# Nanobody mutations at the surface of a Parabacteroides Rieske domain protein

Target, a Rieske domain-containing protein from Parabacteroides: MKMRKVLFLISLLISFSCTQTEDNYFPSYRVNLELDLTFEDKALNEQMAYKTYIAGQTSGLAASELTGFGGVLVYHGLTGIAAYDLACPYEQKRSIRIEVDSTKLYAICPECGSTFNIWEGTGTHISGPATRGLKIYSTIQTGNKIIVTN

Starting nanobody (VHH): QVQLVESGGGSVQAGGSLRLSCAASGNIDSIKYMGWFRQAPGKEREGVAALFVKGGQQYYADSVKGRFTVSLDNAKNTVYLQMNSLKPEDTALYYCAALLEYYALGLLLPGLYDYWGQGTQVTVSA

Co-folded model of the target and the binder:
Amino acid sequence: MKMRKVLFLISLLISFSCTQTEDNYFPSYRVNLELDLTFEDKALNEQMAYKTYIAGQTSGLAASELTGFGGVLVYHGLTGIAAYDLACPYEQKRSIRIEVDSTKLYAICPECGSTFNIWEGTGTHISGPATRGLKIYSTIQTGNKIIVTN
Amino acid sequence: QVQLVESGGGSVQAGGSLRLSCAASGNIDSIKYMGWFRQAPGKEREGVAALFVKGGQQYYADSVKGRFTVSLDNAKNTVYLQMNSLKPEDTALYYCAALLEYYALGLLLPGLYDYWGQGTQVTVSA
């Protein structure tokens, strides 16, 4: 009896915690990238290294590879490889993309000046007019391969 | 290759106002931030205000918040520092500076800035 009530409360809390805040500040587009840390994406092995992937602009993308709304920033941060949508969450336009700042710890929107922490893998907003952090994509590492997906 | 020329310095009584100007020329399209700095005799150069050129975000030292305003006239490529309620401790040589790279933090640190003007003297008497 008591254990069933605890499981119900945990389930309710998990359910309530797992209720997604609506994040439709820009359209969700599919992401599917396969990265190879031994060849094409070798530079990402170094901490603070990054690459950007934009379908139709980045060379070497397979036709099946999809890069979300503004493109994907793949960044080797504190806890490993993280992936963010390149679109500024304030500007909400496919062509207005965040850039990595000169310290390589932060990203900044070159239009509105909003700044984000990319080092810790969270994309958390720091300053400027944005009210949300960067959109984050899943990274699954198996050996020297990384799948970036949503 | 950016050139910066400050003007508008002078002497004023405490409580008065001055407006400094910084005219930018050369490769001005590369400028990401404009900053105002000051150096009093025997002190290190310190940040006063900064402006994110494209988006207009403003940054101020705590000592000048509410009294100083930084602004830009894009048509003239000129940055202004409006200084109100001036105090004797605002007496310094004021510099305009340009930063050509993006930084999320530290915009009031002189060491980030690439190009500097010659400075204009502001003297505030009691």

The site comprised target loop residues 99–103 and 110–112 and the adjoining strands. The binder's CDR2 faced target residues 110–113, with Phe52 lying across them and Lys54 forming a salt bridge to target Glu111. CDR3 residues 102–105 formed backbone hydrogen bonds with target Asp101 and Ser102 and covered strand residues including Tyr106, Ile108 and Thr115. Numbering is sequential along each chain rather than by an antibody scheme.

All structures and binding effects came from computation, not experiment. Each round compared one mutation with the working design, the best sequence up to that point.

## CDR1 and CDR2

In round 1, K54F was predicted to be damaging. Binder Lys54 had rested against target Glu111 and paired with its charge, whereas phenylalanine only grazed Glu111 and Pro110. Binder Tyr102 gained contact with target Asp101, but this apparently could not replace the salt bridge.

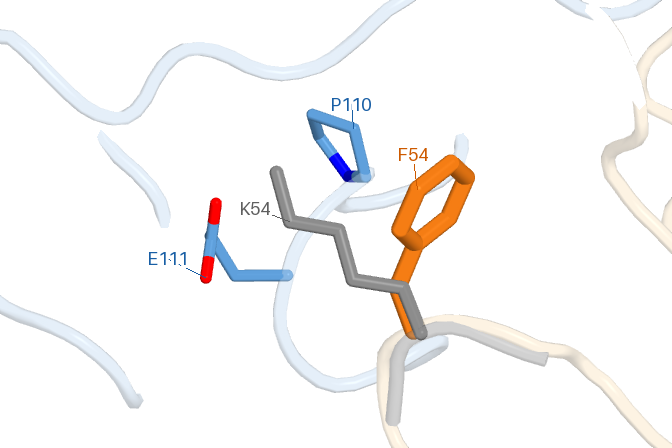
K54F beside target Pro110 and Glu111, with the old side chain in gray, the new one in orange and target residues in blue. In every panel, a dashed line is a polar contact in that particular model; a bond that most other predictions lack is treated as absent in the text.

Y33F, in round 2, was predicted to be tolerated, with no clear gain, and was not adopted. Both rings made only marginal contact with target Ile108, suggesting that the tyrosine hydroxyl contributed little.

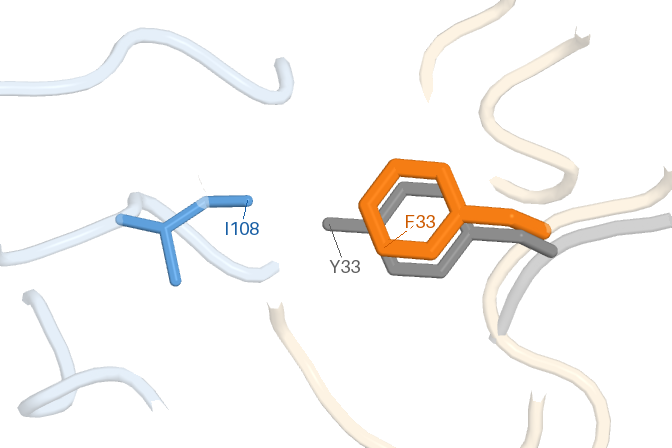
Y33F near target Ile108.

In round 3, Y33E came out behind in the prediction. Glutamate lost the light touch on target Ile108, and binder Phe52 exchanged target Cys112 for Ile108. Binder Gln57 and Glu101 gained contacts with target Cys112 and Ser102, respectively. The Tyr33 ring may have helped position its neighbors.

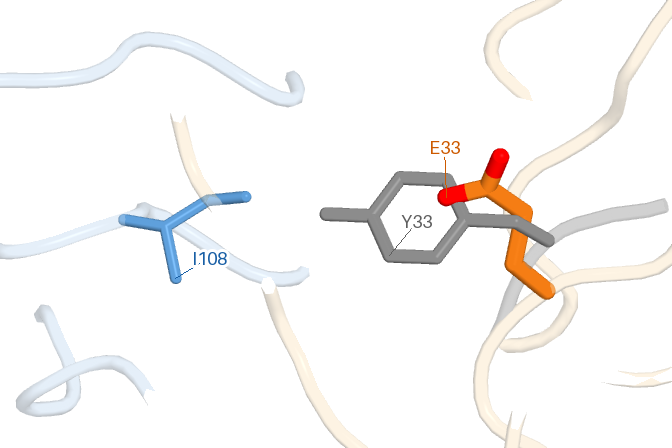
Y33E near target Ile108.

Round 4 tested Q57N, which was predicted to be advantageous and entered the working design. Binder Gln57 had only brushed target Gly128 and Pro129. Asparagine, one methylene shorter, hydrogen-bonded to the backbone of target Cys112, plausibly giving CDR2 another anchor.

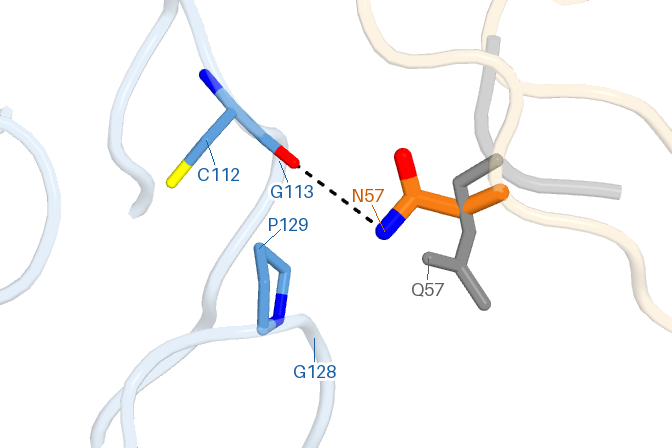
Q57N with target Cys112, Gly113, Gly128 and Pro129.

M34V was predicted to be neutral in round 5, so methionine stayed. Neither side chain made steady contact with the target, consistent with a position that usually points into the nanobody core.

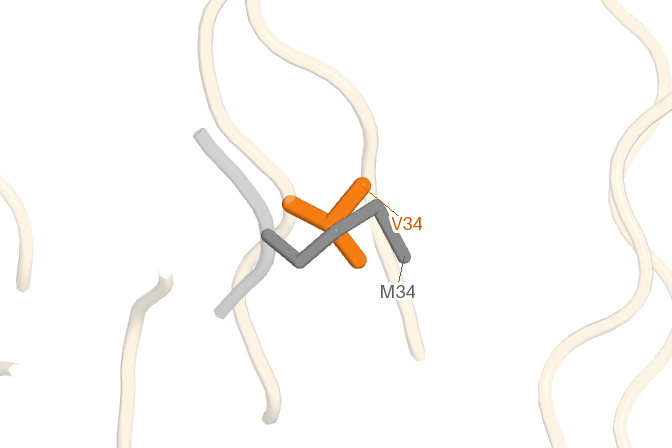
M34V, with no target residue close enough to be drawn.

The prediction for round 6 put N57T behind the working design. Threonine still hydrogen-bonded to the target Cys112 backbone, so the contacts did not explain the loss. Its branched shape may have fitted less well than the asparagine amide.

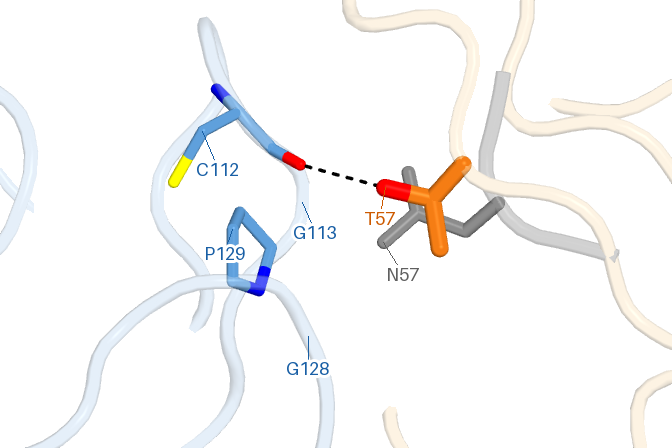
N57T with target Cys112, Gly113, Gly128 and Pro129.

## The CDR3 contact patch

Y102D, in round 7, was predicted to be severely damaging. Binder Tyr102 had lain against target Ile108 and Pro110 while its backbone hydrogen-bonded to target Ser102. The variant could not be placed reliably on the target. Removing a broad nonpolar surface and adding negative charge near target Glu99 were both plausible causes.

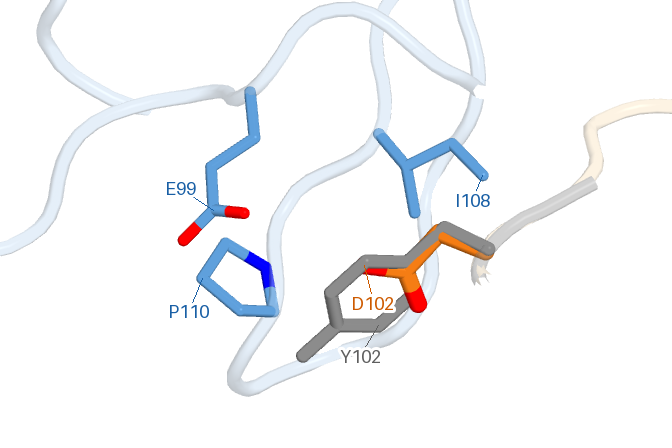
Y102D laid onto the earlier design's pose, with target Glu99, Ile108 and Pro110.

In round 8, A104E came out far behind in the prediction. Binder Ala104 had nestled among target Tyr106, Ile108 and Thr115, with a backbone hydrogen bond to target Asp101. No dependable binding arrangement emerged for glutamate. A space suited to a methyl group probably could not take a long, charged side chain, although size and charge were not tested separately.

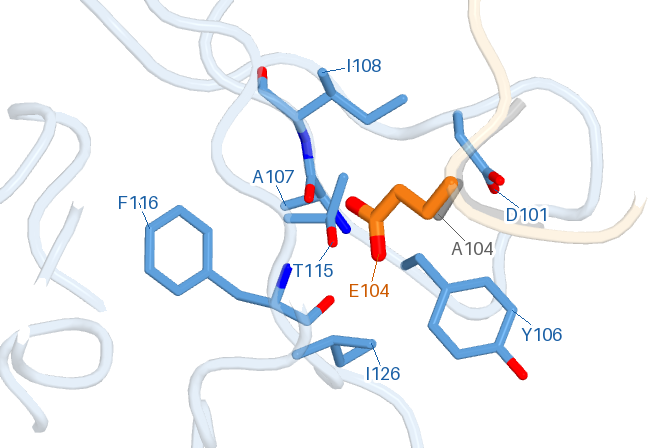
A104E laid onto the earlier design's pose, with target residues including Asp101, Tyr106, Ile108 and Thr115.

## Around target Cys112

Round 9 introduced F52W, which was predicted to be strongly damaging. Binder Phe52 had covered target Pro110, Cys112 and Gly113, but with tryptophan the position of the nanobody became uncertain. The larger indole may have been too bulky to sit so close to the target backbone.

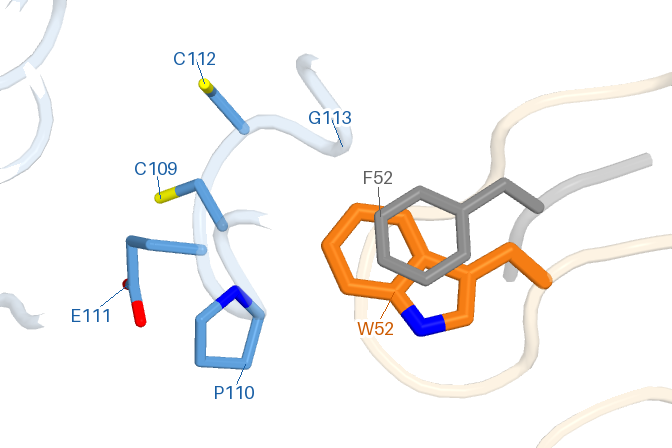
F52W beside target residues Cys109 through Gly113.

G55A came out ahead in the prediction for round 10 and joined Q57N in the working design. Binder Gly55 had scarcely reached target Glu111 and Cys112, whereas alanine settled against Cys112. Its methyl group probably filled a small gap and may also have stiffened the loop.

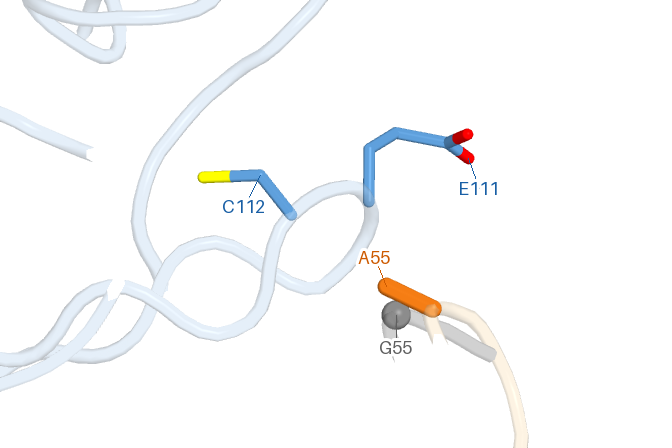
G55A beside target Glu111 and Cys112.

In round 11, Y33H was predicted to be damaging. Histidine lost the marginal contact with target Ile108, and the nanobody shifted. Binder Phe52 left target Pro110 and Cys112 for Ile108, Lys54 no longer rested against target Glu111, and binder Asn57 gained contact and a hydrogen bond with target Gly113. The smaller, more polar ring seemed unable to hold CDR2 in place as tyrosine had.

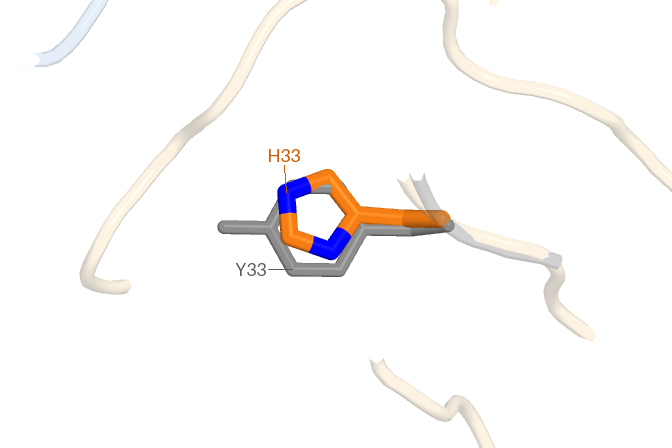
Y33H, with the old binder laid onto the new pose and no target residue close enough to be drawn.

## CDR contacts on either side of target Pro110

The prediction placed Y102E far behind in round 12. Glutamate kept the backbone hydrogen bonds to target Ser102 and the contact with Ile108, but lost those that tyrosine made with target Asp101 and Pro110. It also brought a negative charge close to target Glu99. As with aspartate, repulsion probably compounded the loss of the ring.

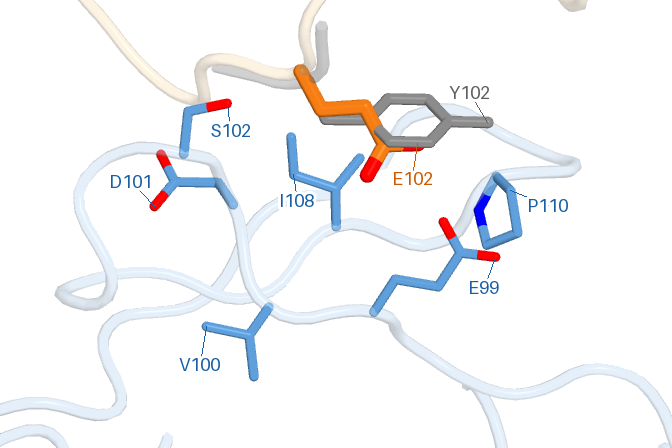
Y102E with target residues including Glu99, Asp101, Ser102, Ile108 and Pro110.

A55I was predicted to be highly damaging in round 13. Like alanine, isoleucine contacted target Cys112, and binder Tyr102 lost its contact with target Asp101. These small differences did not account for so large an effect. The bulky, branched residue may have crowded the gap or strained the CDR2 turn.

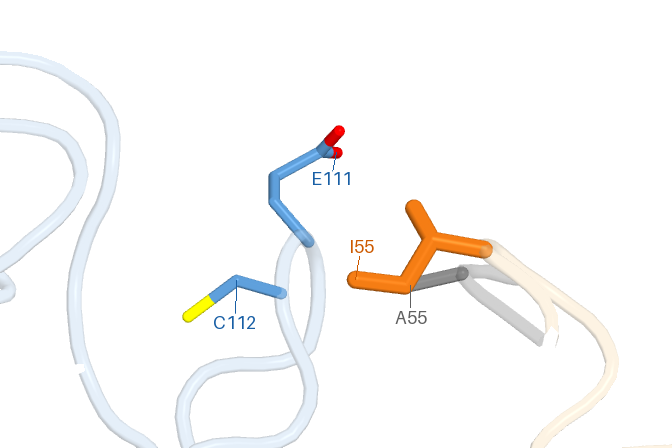
A55I beside target Glu111 and Cys112.

In round 14, K54E came out far behind in the prediction. Binder Lys54 had formed the salt bridge with target Glu111, and the variant yielded no trustworthy model of the complex. Reversing the charge presumably turned attraction into repulsion.

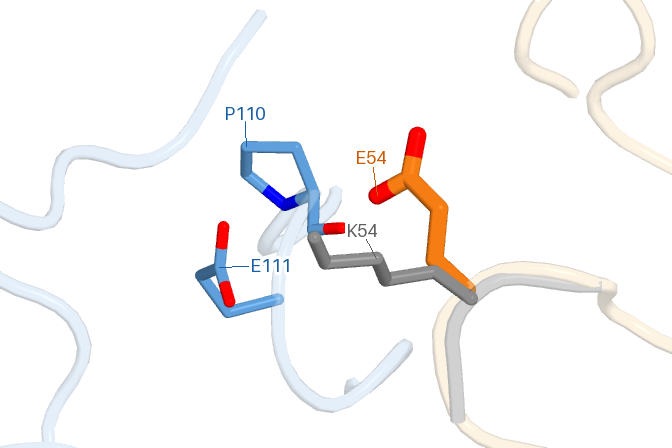
K54E laid onto the earlier design's pose, with target Pro110 and Glu111.

Y33T, the round 15 mutation, was predicted to be damaging. Threonine did not reach target Ile108. As with histidine, binder Phe52 lost target Pro110 and Cys112, and Lys54 no longer lay against target Glu111. Binder Lys54 and Asn57 gained contacts with target Pro110 and Gly113, respectively. Only phenylalanine had matched Tyr33, suggesting that a six-membered aromatic ring there supported the CDR2 contacts indirectly.

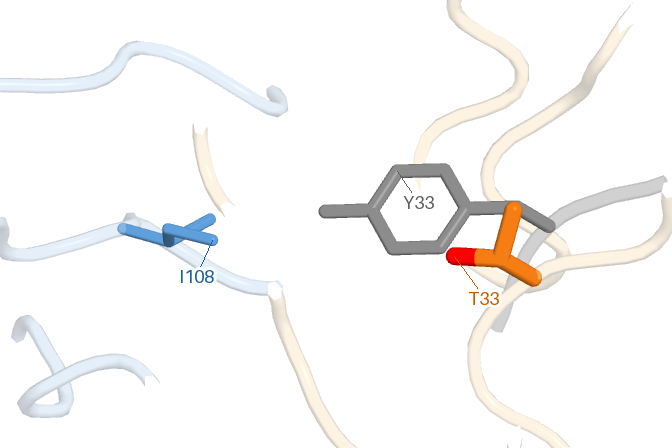
Y33T near target Ile108.

Round 16 tested Y102N, which came out behind in the prediction, though less so than the acidic replacements. Asparagine kept the backbone bonds to target Ser102 and the Ile108 contact, and added a hydrogen bond to target Glu99. It lacked the tyrosine's contacts with target Asp101 and Pro110. Together, these variants suggested that losing the ring was costly and that negative charge added a further penalty.

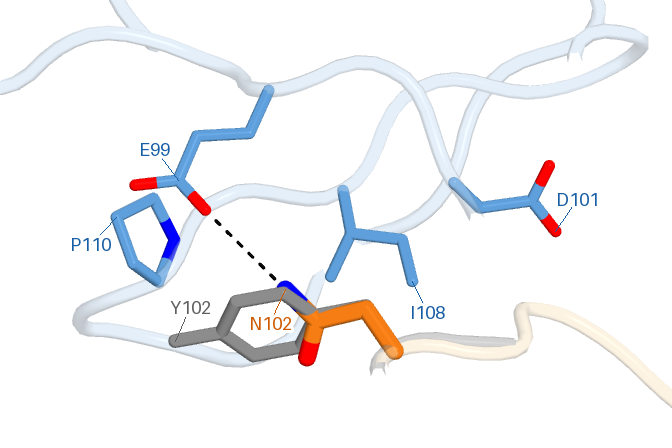
Y102N with target Glu99, Asp101, Ile108 and Pro110.

In round 17, K54G was predicted to be severely damaging. Glycine had no steady contact with the target, so both the packing and the salt bridge at target Glu111 disappeared. Binder Phe52 also lost target Cys112. The loss exceeded that with phenylalanine, suggesting that a side chain here helped support the loop as well as supplying charge.

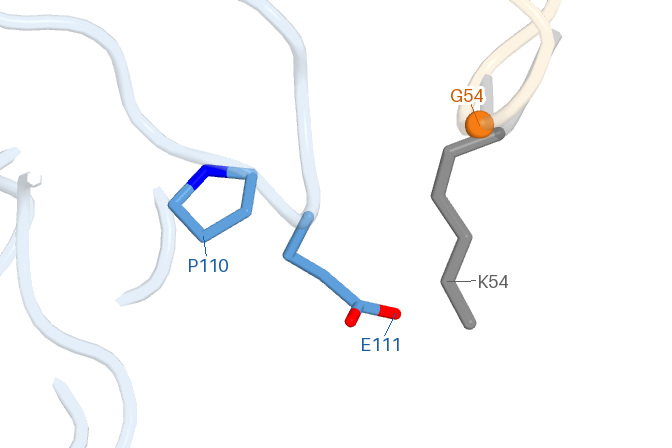
K54G beside target Pro110 and Glu111.

## The resulting interface

The best design carried G55A+Q57N. It came out far ahead of the starting nanobody in the prediction, and its interface was modelled with confidence.

Final sequence: QVQLVESGGGSVQAGGSLRLSCAASGNIDSIKYMGWFRQAPGKEREGVAALFVKAGNQYYADSVKGRFTVSLDNAKNTVYLQMNSLKPEDTALYYCAALLEYYALGLLLPGLYDYWGQGTQVTVSA

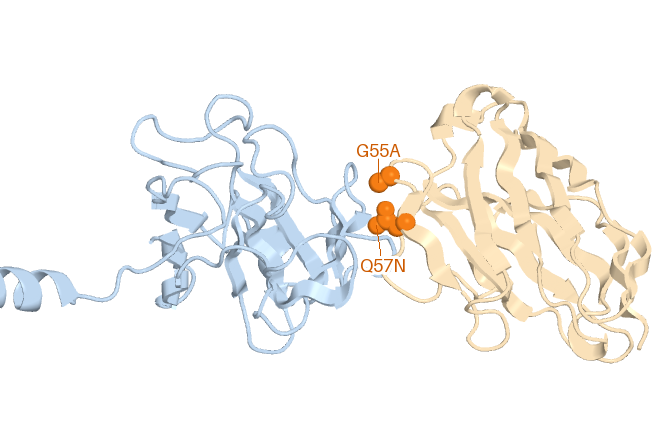
The final complex, with the target in pale blue, the binder in pale orange and the side chains that differ from the start as orange spheres.

In CDR2, the predictions favored a close fit around target residues 110–113. This meant phenylalanine at binder position 52 over target Pro110, Cys112 and Gly113, and lysine at 54 opposite target Glu111. Against target Cys112, they favored a small alanine at binder position 55 and an asparagine at 57 bonded to the target backbone.

In CDR3, they favored tyrosine at binder position 102, spanning target Asp101, Ile108 and Pro110, and alanine at 104 among target Tyr106, Ile108 and Thr115. The backbones of these two residues bonded to target Ser102 and Asp101, respectively. Binder Tyr103 and Leu105 completed the patch but were not varied. In CDR1, tyrosine or phenylalanine was preferred at position 33 despite little direct contact.

The predictions weighed most heavily against acidic residues at binder positions 54, 102 and 104, each near a target carboxylate, against added bulk at 52 or bulk beyond alanine at 55, and against removing the side chain at 54.